Designing a nanobody against ribosomal protein bL21

The target is large ribosomal subunit protein bL21: MYAIIKTGGKQYKVAEGDSVFVEKLDAAEGSEVTFDEVILVANGDDVKVGTPLVDGAKVTAKVEKQGKEKKVVTFKYKPKKHSHSKYGHRQPYTKVTVEKIEA

The starting nanobody, numbered sequentially along its chain, is: QVQLQESGGGLVQAGGSLRLSCAASGSISDDVLMGWYRQAPGKQRELVAHSFKGYVPNYADSVKGRFTISRDNAKNTVYLQMNSLKPEDTAVYYCNALDFGSHELLDDYWGQGTQVTVSS

Folding the sequences together gives this model.
Amino acid sequence: MYAIIKTGGKQYKVAEGDSVFVEKLDAAEGSEVTFDEVILVANGDDVKVGTPLVDGAKVTAKVEKQGKEKKVVTFKYKPKKHSHSKYGHRQPYTKVTVEKIEA
Amino acid sequence: QVQLQESGGGLVQAGGSLRLSCAASGSISDDVLMGWYRQAPGKQRELVAHSFKGYVPNYADSVKGRFTISRDNAKNTVYLQMNSLKPEDTAVYYCNALDFGSHELLDDYWGQGTQVTVSS
Repeated sequence: MYAIIKTGGKQYKVAEGDSVFVEKLDAAEGSEVTFDEVILVANGDDVKVGTPLVDGAKVTAKVEKQGKEKKVVTFKYKPKKHSHSKYGHRQPYTKVTVEKIEA
Repeated sequence: QVQLQESGGGLVQAGGSLRLSCAASGSISDDVLMGWYRQAPGKQRELVAHSFKGYVPNYADSVKGRFTISRDNAKNTVYLQMNSLKPEDTAVYYCNALDFGSHELLDDYWGQGTQVTVSS
């Protein structure tokens, strides 16, 4: 079972138990967030497609981390005082763990 | 990089018909939600129709029974057959493709739009 959610102007494919890196949310670490802009929910061959949103669908997730790194950041093990001038290209993100997809 | 190209827009009399086409160039997966949106002057962009695989398409209430979305997967092309056109259907029509085949962050592609003008 997976859903397509829209948040922060971007769309994500999510399943229960997934860790997902989304556009930064204004939420505290450890808090729960609800994504109610659900475009599609697929459960095997049972697919609900929104018009534009799937009515009554929502995705609940726990905020794990507010961060500034994306996967494109190389393993920069140089001290911050060494790397901050040229290689500090960091993008704000929120790491969430998907707890529940309700459809 | 996928590019979407709409065609088939134009000026038509009320009660008339148009067929819009949207051809996708580039690599698109089988897990793609394709559809049509429209934006009238001074209004927000709104969904017209979505198509996903062989499932029953979804339509905005304002176009149900008049518009039909179809898809030719071999040509990566989606069509919008617009019948019984009304002046209220006047808008720029945008093709959209949301490809969720292999990425957590999805690729959301938009065409440049094609003008549809329905004269009374």

Every structure and binding effect described here is a computational prediction, not a measurement.

1. What does L106→H do to the binder's affinity for the target? It is predicted to lower it. In the binder's CDR3 loop, L106 rests against target I4, Q11 and Y12 and shares a backbone hydrogen bond with Q11. With histidine, the binder cannot be placed reliably, perhaps because a bulky, polar ring fits poorly so close to the target's strands.

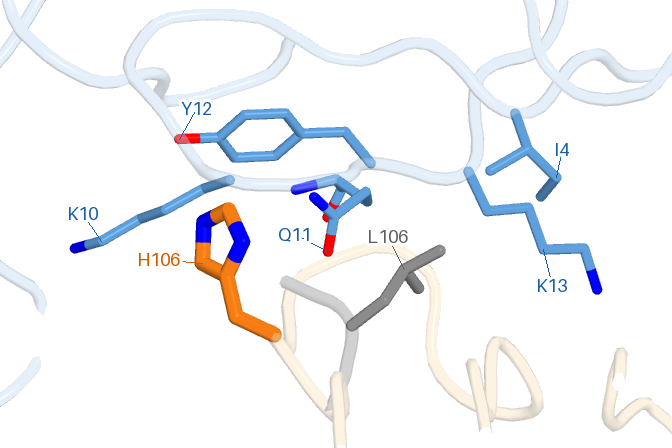
L106→H laid onto the earlier pose, with the old side chain gray, the new one orange, and target I4, Q11, Y12 and their neighbors blue. In every panel, a dashed line is a polar contact in that particular model; a bond that most other predictions lack is treated as absent in the text.

2. Does binding get worse or better with the L106→P variant? Worse, the prediction says, and the binder's position becomes uncertain. Proline constrains the backbone and has no amide hydrogen, so it may distort the stretch of loop that runs alongside target Q11.

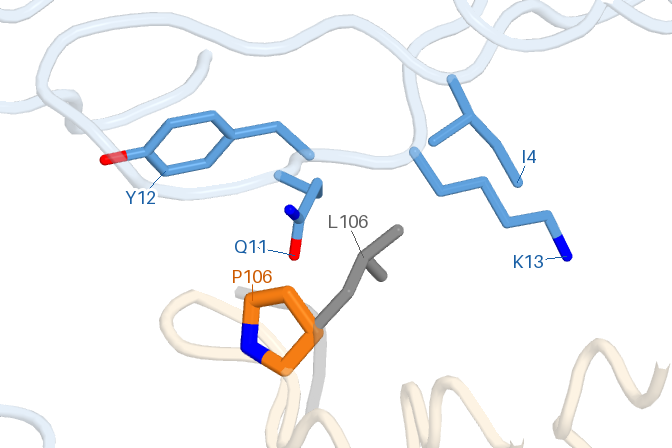
L106→P beside target I4, Q11, Y12 and K13.

3. Does binding rise after L98→P? No, predicted binding falls. Binder L98, also in CDR3, lies against target Q11, while the proline variant yields no dependable complex. Losing that contact, bending the base of the loop, or both could be responsible.

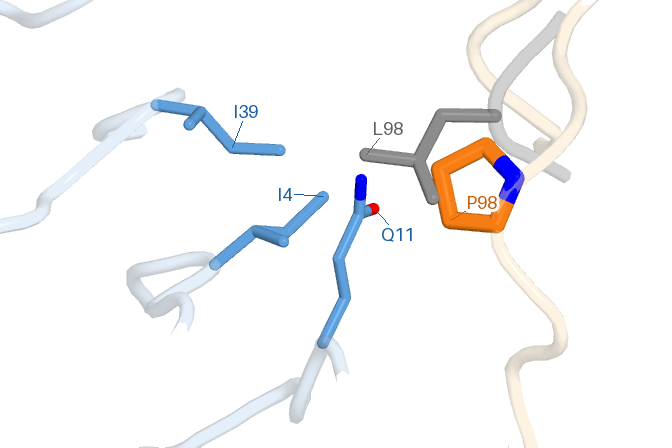
L98→P beside target I4, Q11 and I39.

4. How does N58→F + G101→V + L105→N affect recognition of the target? Modelled recognition suffers. In CDR2, binder N58 touches target V49 and T51 and hydrogen-bonds to the V49 backbone. In CDR3, L105 meets target K10 and Y12, and G101 has no steady partner. The variant's contacts are uncertain, and no single edit can take the blame.

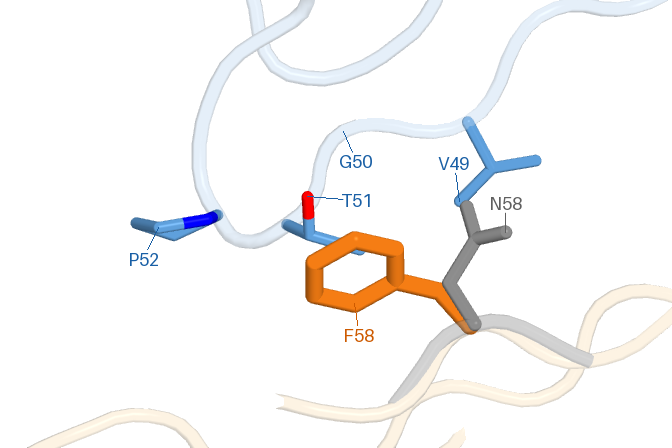
N58→F laid onto the earlier pose, near target V49, G50, T51 and P52.

5. What does L33→S do to affinity? It lowers the computed affinity. Binder L33, in CDR1, only grazes target I39 and V49, yet serine leaves the binder without a clear placement. So light a contact hardly explains the loss, though leucine may shelter this nonpolar patch or support neighboring loops.

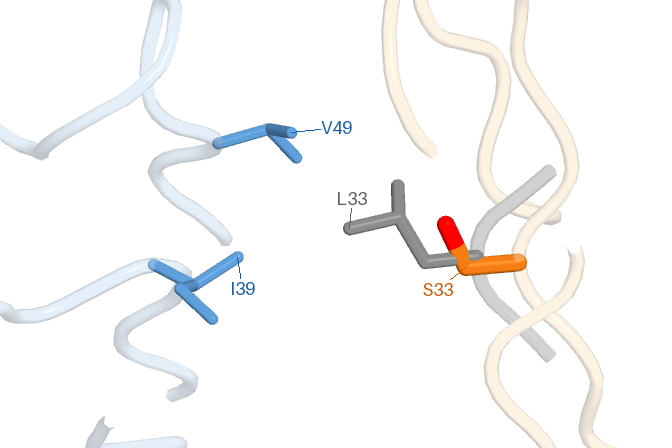
L33→S laid onto the earlier pose, near target I39 and V49.

6. Is binding worse or better with L105→Q? Most likely neither, by the prediction. Glutamine keeps leucine's contact with target K10 and gives up the one with Y12, which suggests that this position does not need a hydrophobic side chain. The starting design remains the current lead.

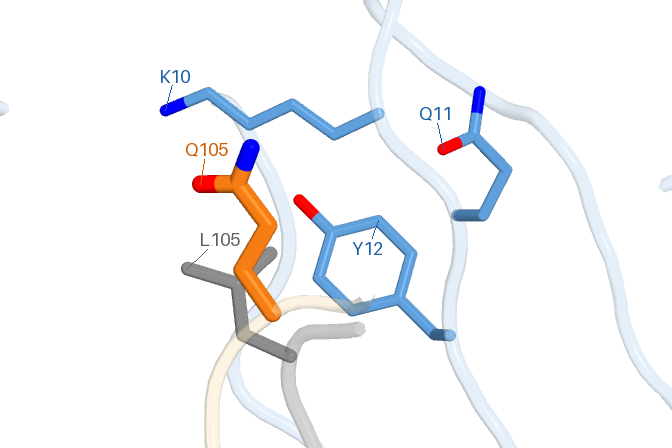
L105→Q beside target K10, Q11 and Y12.

7. Does binding rise after F52→L + G101→R + L105→D? No, it is expected to fall. Binder F52, in CDR2, ordinarily covers target L40 and V47, but this variant has no trustworthy bound arrangement. Leucine may cover that hydrophobic pair less well, or the new charges may unsettle CDR3, even though aspartate could in principle attract target K10.

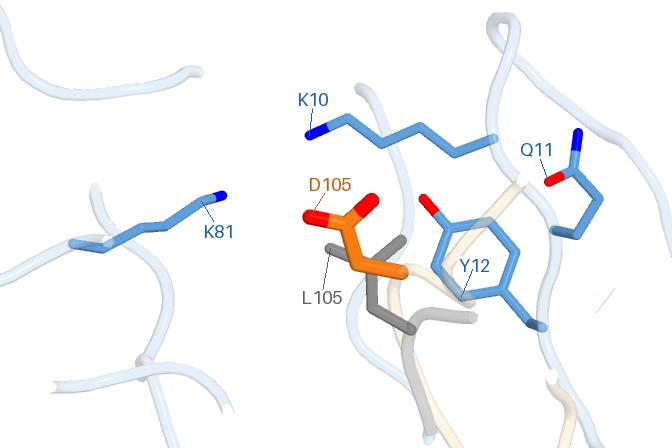
L105→D with target K10, Q11, Y12 and K81.

8. What is the effect of N58→T on recognition? Predicted recognition improves, and this variant becomes the current lead. Threonine still touches target V49 and T51, although asparagine's hydrogen bond to the V49 backbone is gone. Its short, branched side chain may fit this surface better or steady the binder's own strand.

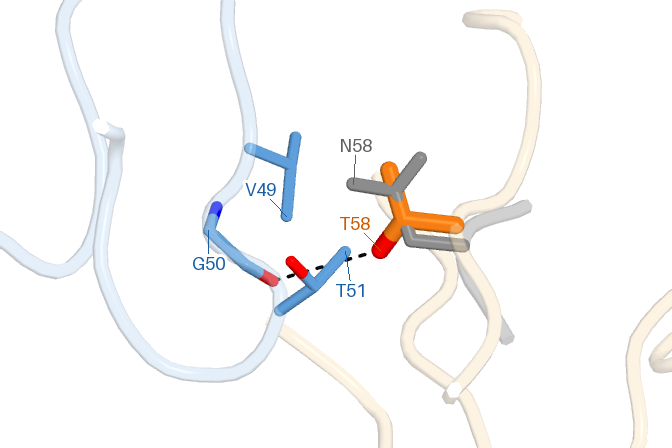
N58→T beside target V49, G50 and T51.

9. What does L33→V + H50→D + F100→I do to affinity? It lowers predicted affinity sharply. In the current lead, H50 of CDR2 touches target V49 and hydrogen-bonds to the G50 backbone, F100 of CDR3 sits against target Y2, I4 and K13, and L33 skims target I39 and V49. The variant cannot be positioned with confidence. Burying a charge or losing an aromatic ring could each be costly, but their effects cannot be separated here.

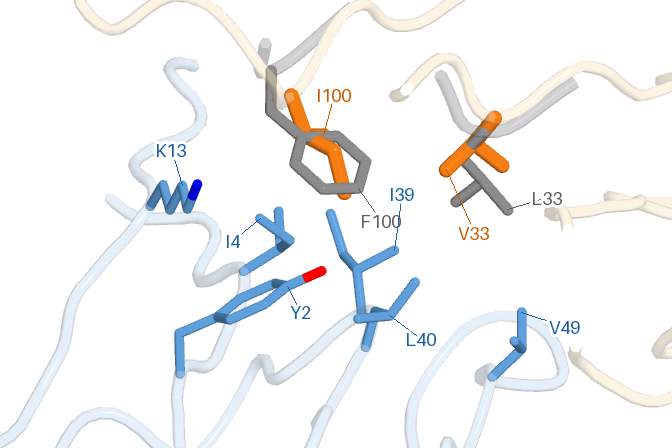
F100→I + L33→V laid onto the earlier pose, with target Y2, I4, K13, I39, L40 and V49.

10. Does binding get worse or better with P57→T + S102→Y + E104→P? Most likely neither, as modelled. Binder positions 57 and 102 have no steady target contact before or after. Binder E104 only brushes target Q11, Y12 and K13, whereas proline forms a backbone hydrogen bond with K13. Elsewhere, binder V56 reaches target V49 and binder L106 reaches target K13, but binder Y55 leaves target V47. The gains and loss may cancel, and these edits are not kept.

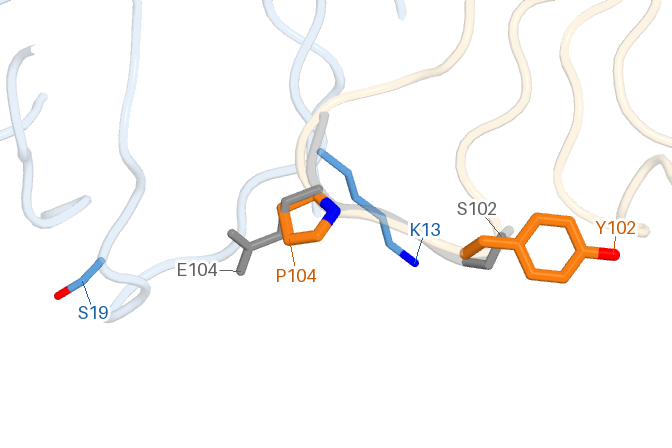
E104→P + S102→Y with target K13 and S19.

11. Does binding rise after G54→E + H103→S + L105→Q? Yes, computed binding rises, and all three edits join N58→T in the current lead. The contacts do not explain why. Binder positions 54 and 103 still lack steady partners, position 105 lets go of target K10 and Y12, and binder L106 loses its backbone bond to target Q11. L105→Q made little difference alone, so the credit stays with the combination.

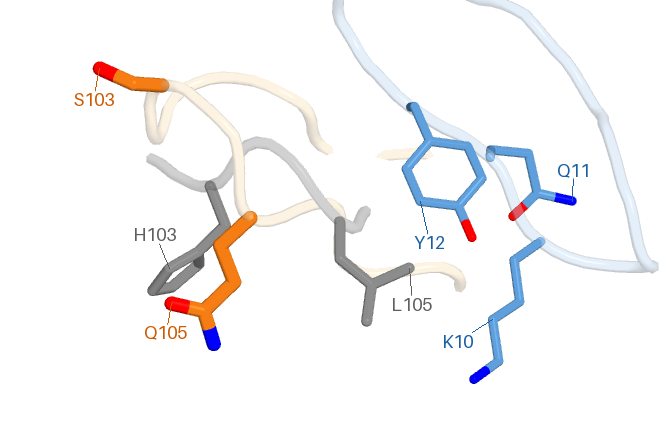
L105→Q + H103→S with target K10, Q11 and Y12.

12. How does L106→A change recognition? Predicted recognition improves greatly, and the edit enters the current lead. Leucine was touching target Q11 and Y12, while alanine touches Q11 and restores the backbone hydrogen bond to it. Around it, binder E104 gains a backbone bond with target K13, binder Q105 settles against target Y12, and binder D108 hydrogen-bonds to target Q11. The smaller side chain probably lets the loop lie closer along the target strand.

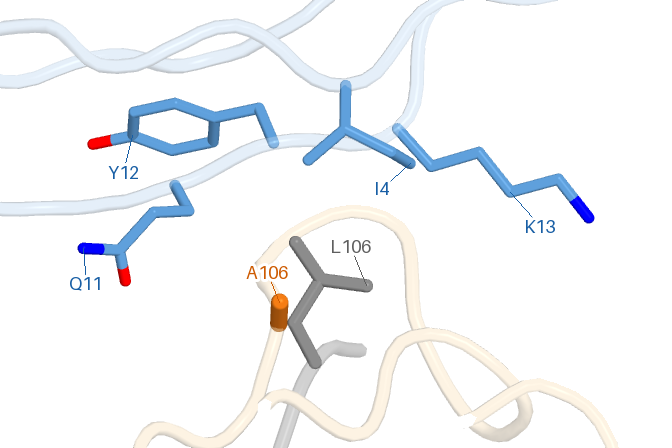
L106→A beside target I4, Q11, Y12 and K13.

13. What does L98→F do to affinity? It lowers modelled affinity by a wide margin. Leucine's contact with target Q11 gives way to an uncertain complex, possibly because the larger ring crowds the space between CDR3 and the target. Together with the proline result, this suggests that shape matters here as well as hydrophobicity.

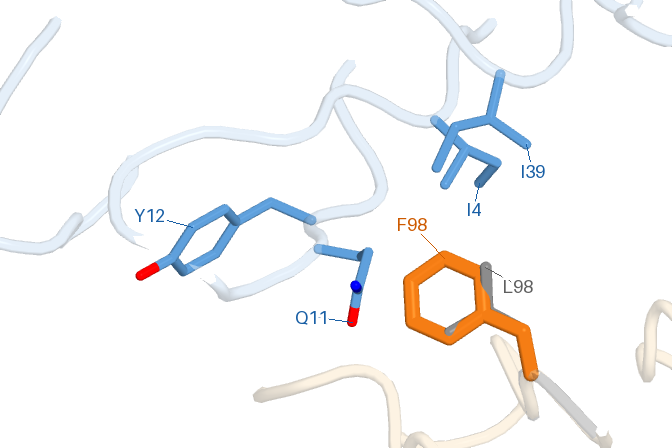
L98→F laid onto the earlier pose, near target I4, Q11, Y12 and I39.

14. Is binding worse or better with Y55→F? Neither, as far as the prediction can tell. This CDR2 residue keeps its contact with target V47 and adds one with target D45. The tyrosine hydroxyl appears dispensable, and the current lead stands.

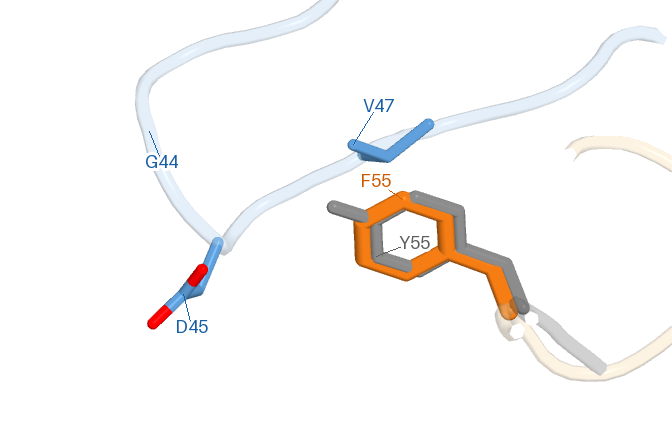
Y55→F beside target G44, D45 and V47.

15. Does binding rise after Y55→I? No, predicted binding stays about flat. Isoleucine leans on target V47 as tyrosine does, so a nonpolar surface seems sufficient, with or without a ring. The current lead keeps Y55.

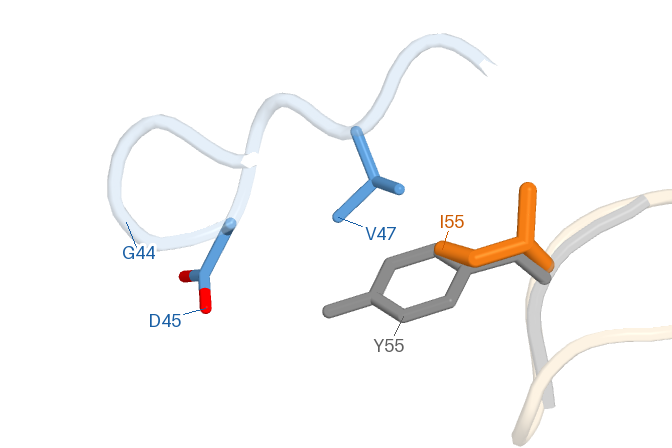
Y55→I beside target G44, D45 and V47.

16. What happens to recognition with T58→S + Y59→I + F100→E? It is predicted to suffer badly. In the current lead, T58 meets target V49 and T51, Y59 just reaches target T51, and F100 lies against target Y2, I4 and K13. No reliable complex emerges for the variant. A carboxylate in the largely nonpolar site of F100 is a plausible cause, but the two CDR2 edits may contribute.

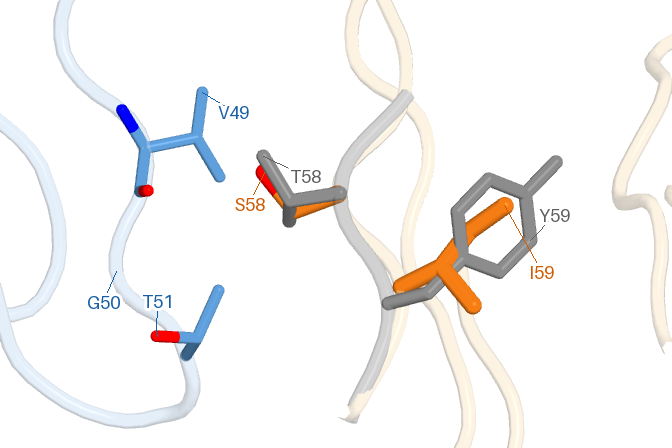
T58→S + Y59→I laid onto the earlier pose, near target V49, G50 and T51.

The best design overall carries G54→E + N58→T + H103→S + L105→Q + L106→A. It has a confidently modelled interface and is predicted to bind far better than the starting nanobody.

Its sequence is: QVQLQESGGGLVQAGGSLRLSCAASGSISDDVLMGWYRQAPGKQRELVAHSFKEYVPTYADSVKGRFTISRDNAKNTVYLQMNSLKPEDTAVYYCNALDFGSSEQADDYWGQGTQVTVSS

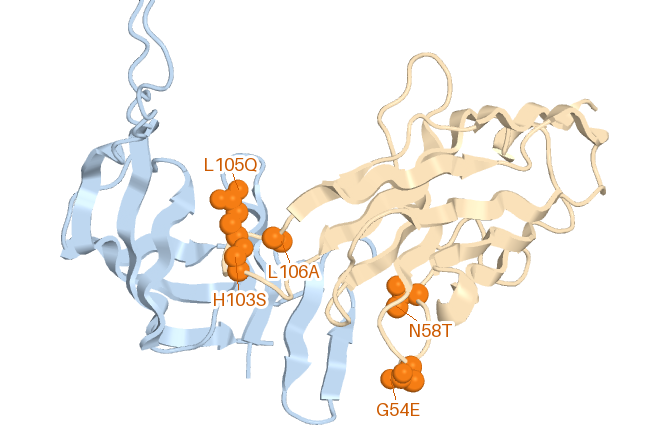
The final complex, with the target pale blue, the binder pale orange, and side chains that differ from the start as orange spheres.

So what does this target want from a binder? Along the target strand from Q11 to K13, the predictions favor a CDR3 that pairs backbone to backbone through positions 104 and 106, with binder D108 also bonding to target Q11. They prefer a small alanine at 106 and leucine at 98, and they accept a polar glutamine at 105. Binder F100 covers target Y2, I4 and K13 and looks worth keeping, although it is only ever replaced alongside other edits.

On the patch formed by target L40, V47 and V49 through P52, the favored design uses binder H50, aromatic F52 and framework L47, none of them tested alone. The predictions also favor a compact threonine at binder position 58 and leucine at 33, while tyrosine, phenylalanine and isoleucine serve about equally at 55. They count against proline at 98 or 106, phenylalanine at 98, histidine at 106 and serine at 33, and, less certainly, against acidic side chains at 50 or 100.